Scientist: The target is a GNAT family N-acetyltransferase from Enterobacterales.

Target sequence: METTSFLIQQAERCQIDDLIRFRSCLLEKPSSTSYACRTQEERHIWREQYRQWLYDVLDYDIGIRILVALIDQKVIGCSTGIIDRRAPARDCISGYCGWVQSVVVAPSFRRQGVAASLLKSLTEWFSERNVSKILLESTSGSETFYLAQGFTPEVETLFMREI

Starting binder: SLLYEFGPDDDFTPEDYAKILEELEEEGEKLVEEIEEKVENGEKPSQEEVEKARYIVLNAIEIDLHSPKALKFMDFVEEVLDNQ

The predicted pose of the binder on its target:
């Protein structure tokens, strides 16, 4: 019914502050994730490290693709794809596996195809790099979306340990 | 205090989000005045005030990361947290 015109493109350095703000909703809200920040020092550390990381990766094609969705030059969504190395196996014979770290859309723009378009563009980028297996960790409330995009739950449980 | 849980499956409409943002921004302005008064008197904001301020900022930015009022409030809260 409503027509929403948005553009998907590679993120640029001028958008770094917007990217940090989107990610802070994940990393700085209590109970949003197991690794959410607990102190102001932790918030400053991850923001500084993420800012530097963005500066380092946005100008190079080193197996990381950060996309933004734009309306009138304003970021309304973003996503990150990372190519990881793994021992070759039947389902990942090249040894390259893709990770989708996030697909984030501002609440007012949900259900308008933005998230699907971000993911489609990441998938095309992965395919161009001969990556055929793509993984992600779904947040609460996103499972139906990823099932609709052709993802299936992994059989094996992912375990984590801090050292 | 208002507890909002935003998510892809929530029942909030775009109009609901706009109203929530307006409420968060109004509450934020009141909280800024309260915290500034304490600081002028040589006091620090309570833990409860700090947690409320962070809640307001993060939810407002999630709704509209380009809101001028939300961004100004975020800057204020960051200064408060740096002086804790």
């Amino acid at each position: 019914m409503e027509t929403t015109s948005f553009l998907i493109q590679q993120a640029e350095r001028c958008q770094i502050d917007d990217l940090i703000r989107f990610r802070s909703c994940l990393l700085e809200k209590p109970s949003s994730t197991s690794y959410a920040c607990r102190t102001q020092e932790e918030r400053h550390i991850w923001r500084e490290q993420y800012r530097q990381w963005l500066y380092d990766v946005l100008d190079y094609d080193i197996g990381i693709r950060i996309l933004v969705a734009l309306i009138d030059q304003k970021v309304i969504g973003c996503s990150t794809g990372i190519i990881d190395r793994r021992a070759p196996a039947r389902d990942c014979i090249s040894g390259y596996c893709g990770w989708v770290q996030s697909v984030v859309v501002a609440p007012s723009f949900r259900r308008q195809g933005v998230a699907a378009s971000l993911l489609k563009s990441l998938t095309e980028w992965f395919s161009e790099r001969n990556v055929s297996k793509i993984l992600l960790e779904s947040t609460s409330g996103s499972e139906t979306f990823y099932l609709a995009q052709g993802f299936t739950p992994e059989v094996e449980t992912l375990f984590m340990r801090e050292i | 205090s208002l507890l909002y849980e935003f998510g892809p499956d929530d029942d909030f409409t775009p109009e609901d989000y706009a109203k929530i943002l307006e409420e968060l921004e109004e509450e934020g302005e009141k909280l800024v005045e309260e915290i500034e008064e304490k600081v002028e008197n040589g006091e620090k904001p309570s833990q409860e005030e700090v947690e409320k301020a962070r809640y307001i900022v993060l939810n407002a930015i999630e709704i509209d990361l380009h809101s001028p009022k939300a961004l100004k409030f975020m800057d204020f809260v960051e200064e408060v947290l740096d002086n804790q």

Colleague: All structures and outcomes here are computed predictions, with no binding measured.

Scientist: The first step changes the binder's Arg54 to Phe and Glu62 to Arg, both in helix 2. Arg54 hydrogen-bonds to the backbone of target Glu28 and lies against Arg43. Glu62 packs on the target's Cys25 and Pro107 and forms salt bridges with Lys29 and Arg110. What happens?

Colleague: Computed binding goes down sharply, and no reliable pose emerges. Arg62 would face positive charges that the glutamate complemented, though losing Arg54 may also matter. We keep the starting design.

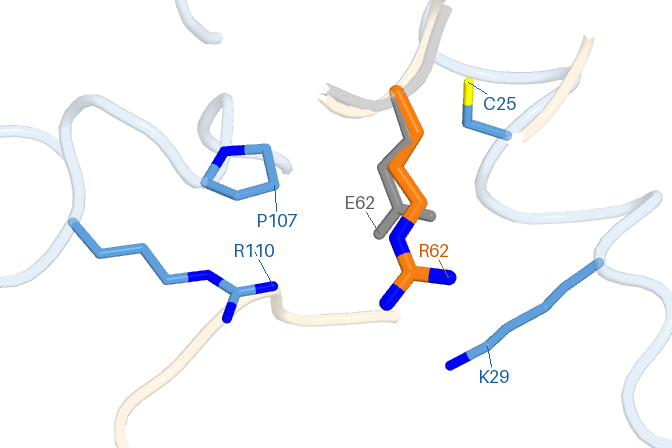
Glu62 to Arg near target Cys25, Lys29, Pro107 and Arg110, with the old side chain gray, the new one orange and target residues blue. Throughout, dashed lines are the polar contacts of just the one model drawn; the text goes by what most predictions agree on, which may be fewer bonds.

Scientist: What about Tyr17 to Glu with His66 to Asn? Tyr17, in helix 1, rests on target Pro107. His66, in a loop, touches target Lys74 and hydrogen-bonds to the Val75 backbone.

Colleague: That is a far poorer predicted binder, with no dependable placement. Both mutations remove a ring that packs against the target, so either could be responsible.

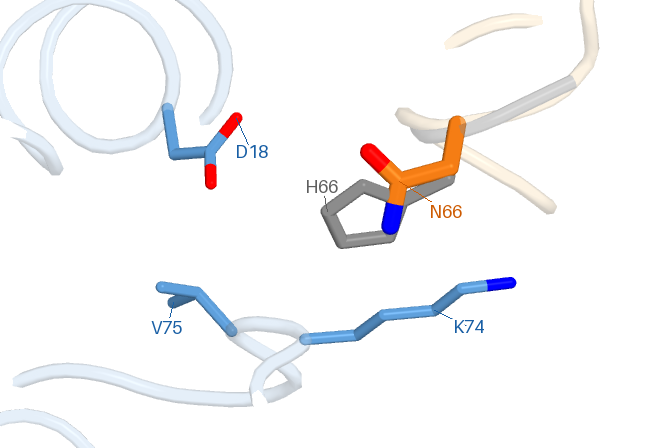
His66 to Asn, laid onto the earlier pose, beside target Asp18, Lys74 and Val75.

Scientist: And Ile63 to Arg alone? This helix 2 residue only grazes target Pro107.

Colleague: It is predicted to impair binding severely, leaving the pose uncertain. So light a contact doesn't explain that. Perhaps a long, positive side chain disturbs the binder's own packing.

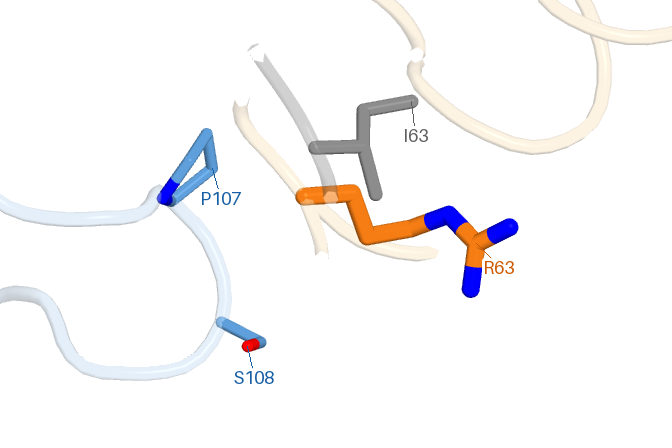
Ile63 to Arg near target Pro107 and Ser108.

Scientist: Next come Glu62 to Asp, at the residue pairing with target Lys29 and Arg110, and Met74 to Glu, in helix 3, where the methionine brushes target Arg21.

Colleague: The pair underperforms badly in silico and finds no convincing pose. Aspartate keeps the charge but may be too short, or a charge at 74 may unsettle the binder's helices.

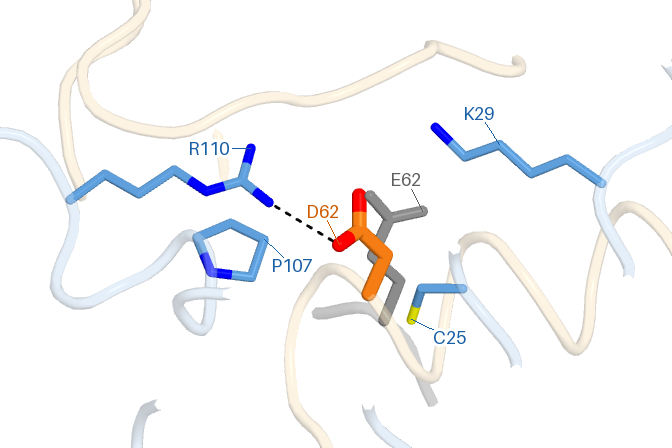
Glu62 to Asp among target Cys25, Lys29, Pro107 and Arg110.

Scientist: In helix 3, Glu78 hydrogen-bonds to target Gln40 and forms a salt bridge with Arg47. How does Glu78 to Asn fare?

Colleague: Computed binding goes up, making this the working design. Asn78 keeps the Gln40 bond but gives up the salt bridge. Elsewhere, binder Glu51 pairs with target Arg43 and binder Tyr55 settles on Lys29, while Glu62 loses Arg110. The gain may come from this reseating rather than from asparagine itself.

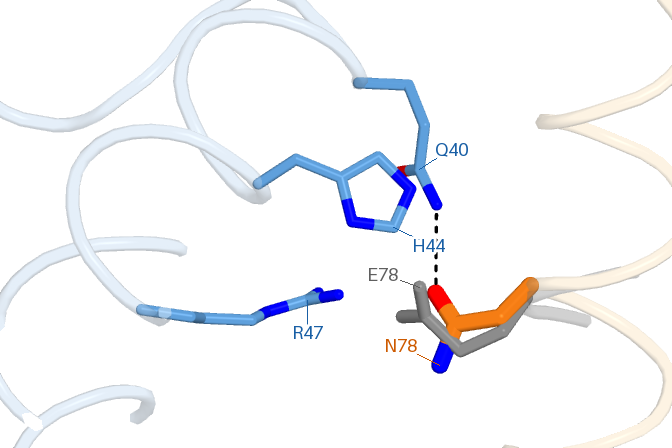
Glu78 to Asn beside target Gln40, His44 and Arg47.

Scientist: Now take Asp9 to Asn and Ile61 to Ser. Asp9, in the opening loop, lies on target Gly141, and Ile61, in helix 2, lies on target Arg21.

Colleague: Predicted binding falls steeply, with no trustworthy pose. Serine would offer much less nonpolar surface to the arginine's stem, but I can't separate that from the lost charge at 9.

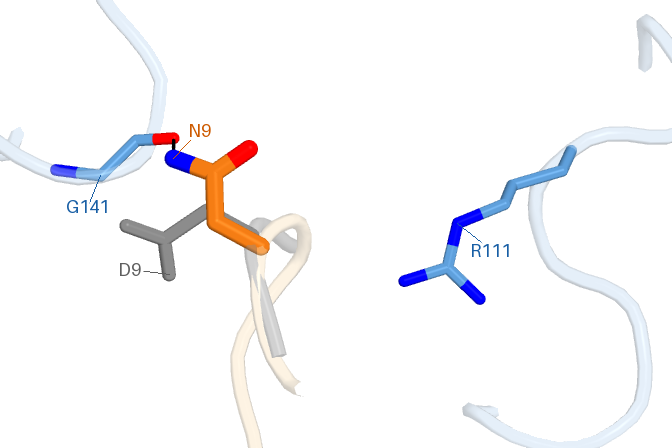
Asp9 to Asn near target Arg111 and Gly141.

Scientist: What of His66 to Tyr with Val77 to Ile? His66 meets target Lys74 and the Val75 backbone, while Val77, in helix 3, has no lasting target contact.

Colleague: This is a better predicted binder, and both mutations enter the working design. Tyr66 keeps the histidine's contacts, packs on target Asp18 and Val75, and hydrogen-bonds to Asp18. Binder Arg54 gains a salt bridge with Glu28, though it also nears the like-charged Arg47, and Leu65's backbone bonds to Arg21. Tyrosine's longer reach is a plausible cause, but Ile77, still off the interface, could help internally.

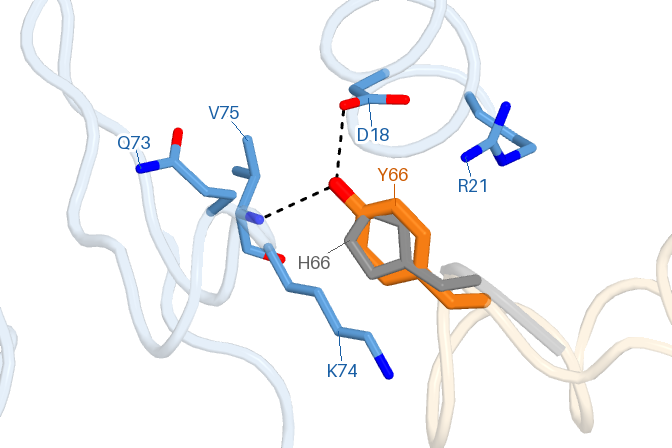
His66 to Tyr among target Asp18, Arg21, Gln73, Lys74 and Val75.

Scientist: Then Glu5 to Asp and Tyr66 to Phe? Glu5, in the opening loop, hydrogen-bonds to target Ser31, and Tyr66 bonds to Asp18 and the Val75 backbone.

Colleague: Computed binding goes down a long way. Asp5 switches to a salt bridge with target Lys29. Phe66 still packs on Asp18 and Lys74 but loses both hydrogen bonds, which suggests the hydroxyl matters, although Asp5 may share the blame.

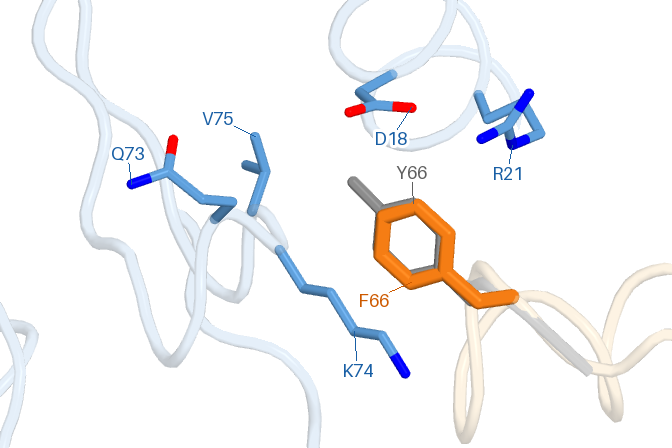
Tyr66 to Phe among target Asp18, Arg21, Gln73, Lys74 and Val75.

Scientist: In helix 2, Glu51 pairs with target Arg43, and Tyr55 covers Lys29 and Pro30. What do Glu51 to Lys and Tyr55 to Lys do?

Colleague: They are predicted to impair binding. Lys51 has no stable partner, Lys55 touches only Pro30, and binder Asp9 leaves Gly141. Lysines probably suit this already positive patch poorly.

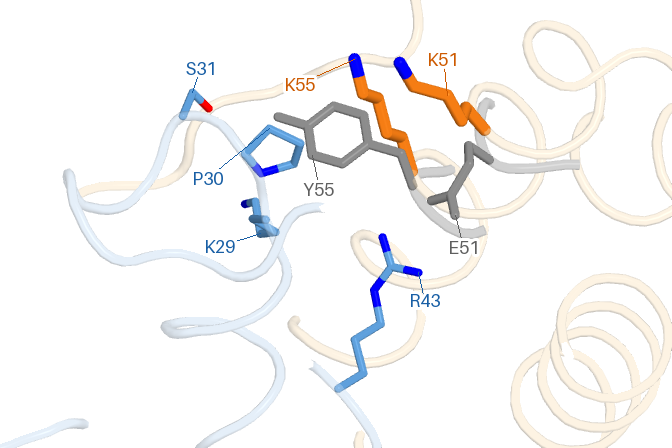
Tyr55 to Lys and Glu51 to Lys near target Lys29, Pro30, Ser31 and Arg43.

Scientist: Consider Leu65 to Asp with Asp82 to Gln. The loop residue Leu65 nestles against target Asp18, Arg21 and Phe22, and Asp82, in helix 3, hydrogen-bonds to Gln40 and His44.

Colleague: The variant heavily underperforms in silico, without a settled pose. Asp65 would put a negative charge into a partly greasy site beside Asp18, and Gln82 may misplace its hydrogen bonds.

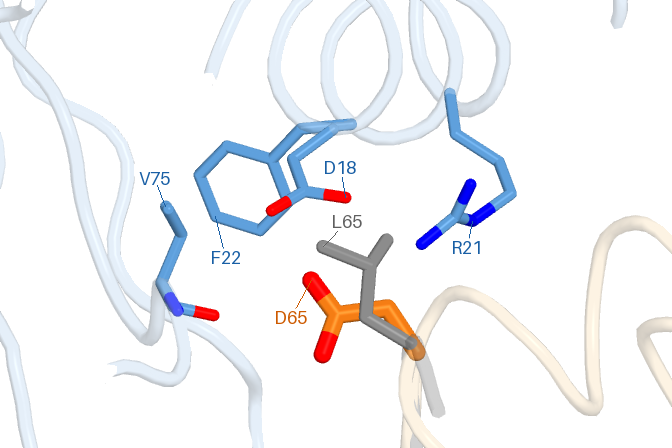
Leu65 to Asp, laid onto the earlier pose, near target Asp18, Arg21, Phe22 and Val75.

Scientist: How about Tyr17 to Ile and Glu62 to Ile? Tyr17 now lies over target Pro107 and Ser108, and Glu62 touches Cys25 and Pro107 while pairing with Lys29.

Colleague: Together they give a much poorer predicted binder, with no credible pose. Isoleucine can neither pair with lysine nor offer a flat ring, and either loss might suffice.

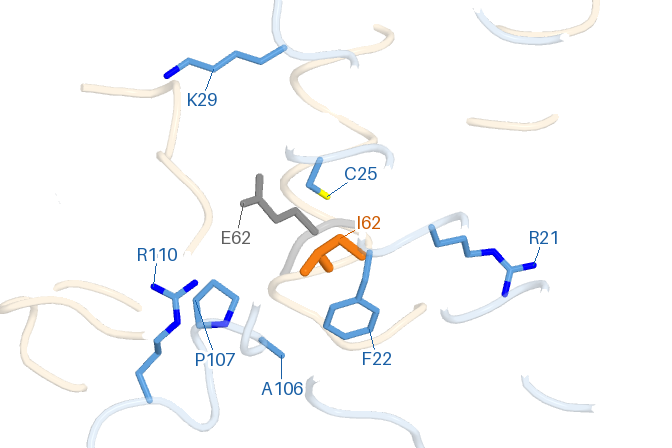
Glu62 to Ile among target Arg21, Phe22, Cys25, Lys29, Ala106, Pro107 and Arg110.

Scientist: And Glu62 to Lys with Tyr66 to Phe, at the residues bonded to target Lys29 and Asp18, respectively?

Colleague: Computed binding drops drastically, and the binder can't be placed with confidence. Lys62 would likely repel Lys29, while Phe66 lacks the hydroxyl. The working design still carries Tyr66, Ile77 and Asn78.

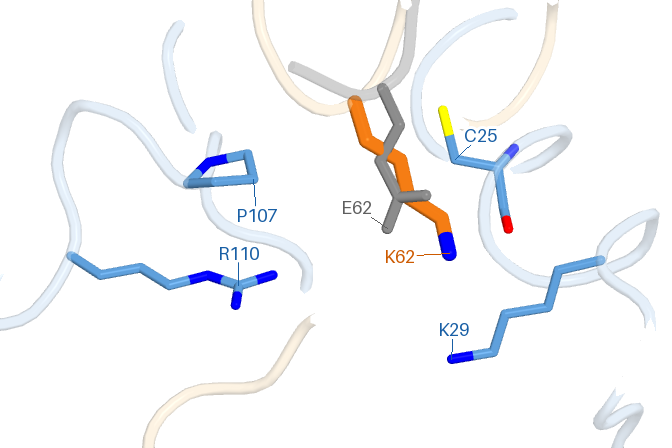
Glu62 to Lys near target Cys25, Lys29, Pro107 and Arg110.

Scientist: This step makes Glu5 to Pro and Asn78 to Glu. Glu5 hydrogen-bonds to target Ser31, and Asn78 to Gln40. What is the result?

Colleague: It outperforms the working design in silico and replaces it. Pro5 makes no persistent target contact, while Glu78 keeps Gln40 and recovers the Arg47 salt bridge. Proline may stiffen the loop. Since Asn78 was favored earlier, either Pro5 supplies the gain or the preference at 78 depends on the surrounding design.

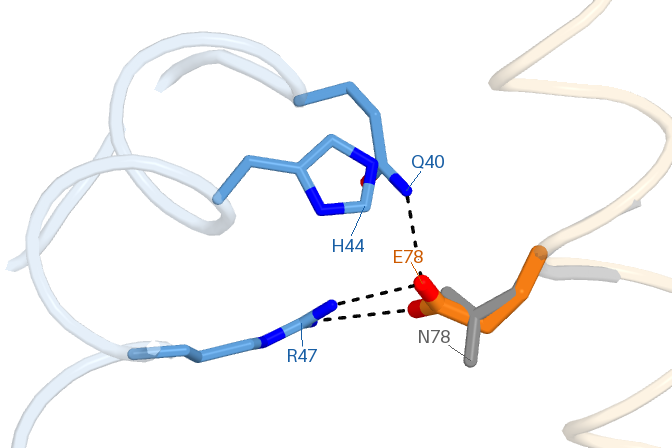
Asn78 to Glu beside target Gln40, His44 and Arg47.

Scientist: What about Asp9 to Tyr, where the aspartate lies on target Gly141?

Colleague: Computed binding is essentially unchanged, so Asp9 stays. Tyr9 packs on target Phe145 instead, and binder Leu58 loses touch with Lys29. The changes may cancel, and a charge at 9 seems unnecessary.

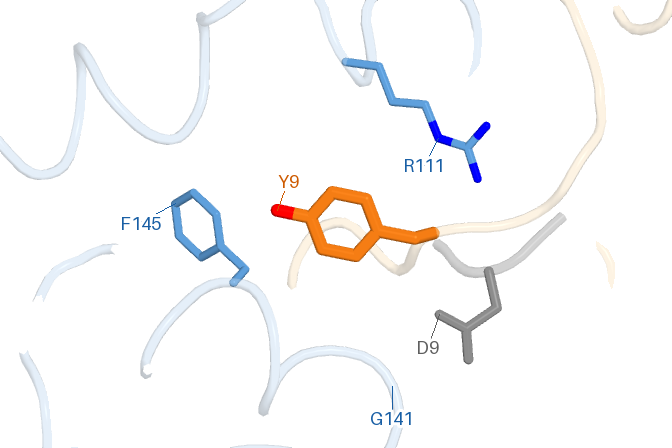
Asp9 to Tyr near target Arg111, Gly141 and Phe145.

Scientist: And Asp11 to Glu with Glu78 to Ala? The loop residue Asp11 skims target Arg111, while Glu78 holds Gln40 and Arg47.

Colleague: That is predicted to impair binding greatly. Glu11 finds no steady contact, Ala78 scarcely reaches Gln40, and binder Arg54 loses its packing and salt bridge with Glu28. Both Glu and Asn at 78 bond to Gln40, so losing that bond is a plausible cause, though Glu11 may contribute.

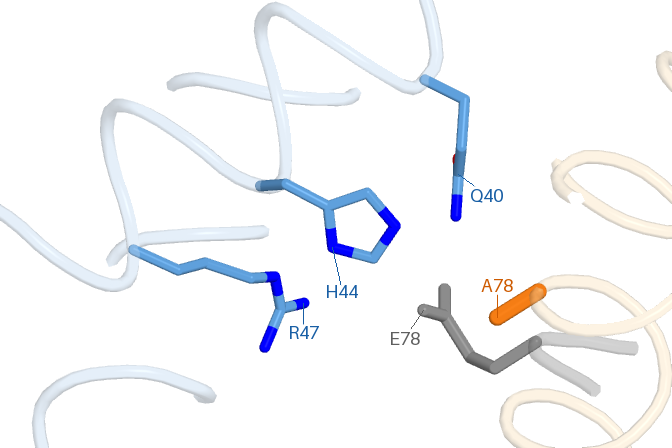
Glu78 to Ala beside target Gln40, His44 and Arg47.

Scientist: Which design comes out best overall?

Colleague: The one carrying Glu5 to Pro, His66 to Tyr and Val77 to Ile, with Glu78 restored. It is a far better predicted binder than the start, with a confidently modelled interface.

Final sequence: SLLYPFGPDDDFTPEDYAKILEELEEEGEKLVEEIEEKVENGEKPSQEEVEKARYIVLNAIEIDLYSPKALKFMDFIEEVLDNQ

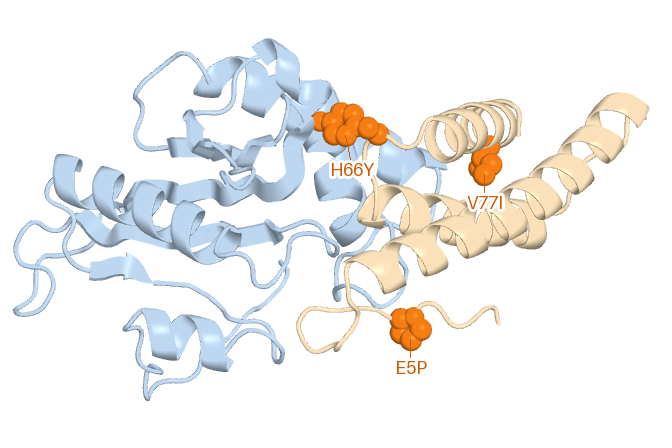
The final complex, with the target pale blue, the binder pale orange and side chains that differ from the start as orange spheres.

Scientist: So what does this target want from a binder?

Colleague: The predictions favor acidic side chains facing its basic ones: binder Glu62 at Lys29, Glu51 at Arg43 and Asp10 at Arg110. They favor packing from Tyr17 on Pro107 and from Leu65 and Ile61 around Arg21, with Ile63 retained. Position 66 appears to suit tyrosine, a ring that can hydrogen-bond to target Asp18. Binder positions 78 and 82 appear to need polar groups reaching Gln40.

Most mutations came in pairs, so individual preferences are tentative. With that caveat, the predictions argue against positive charge at 51, 55, 62 or 63, shortening or neutralizing Glu62, acids at 17 or 65, and stripping the hydrogen-bonding groups from 66 or 78.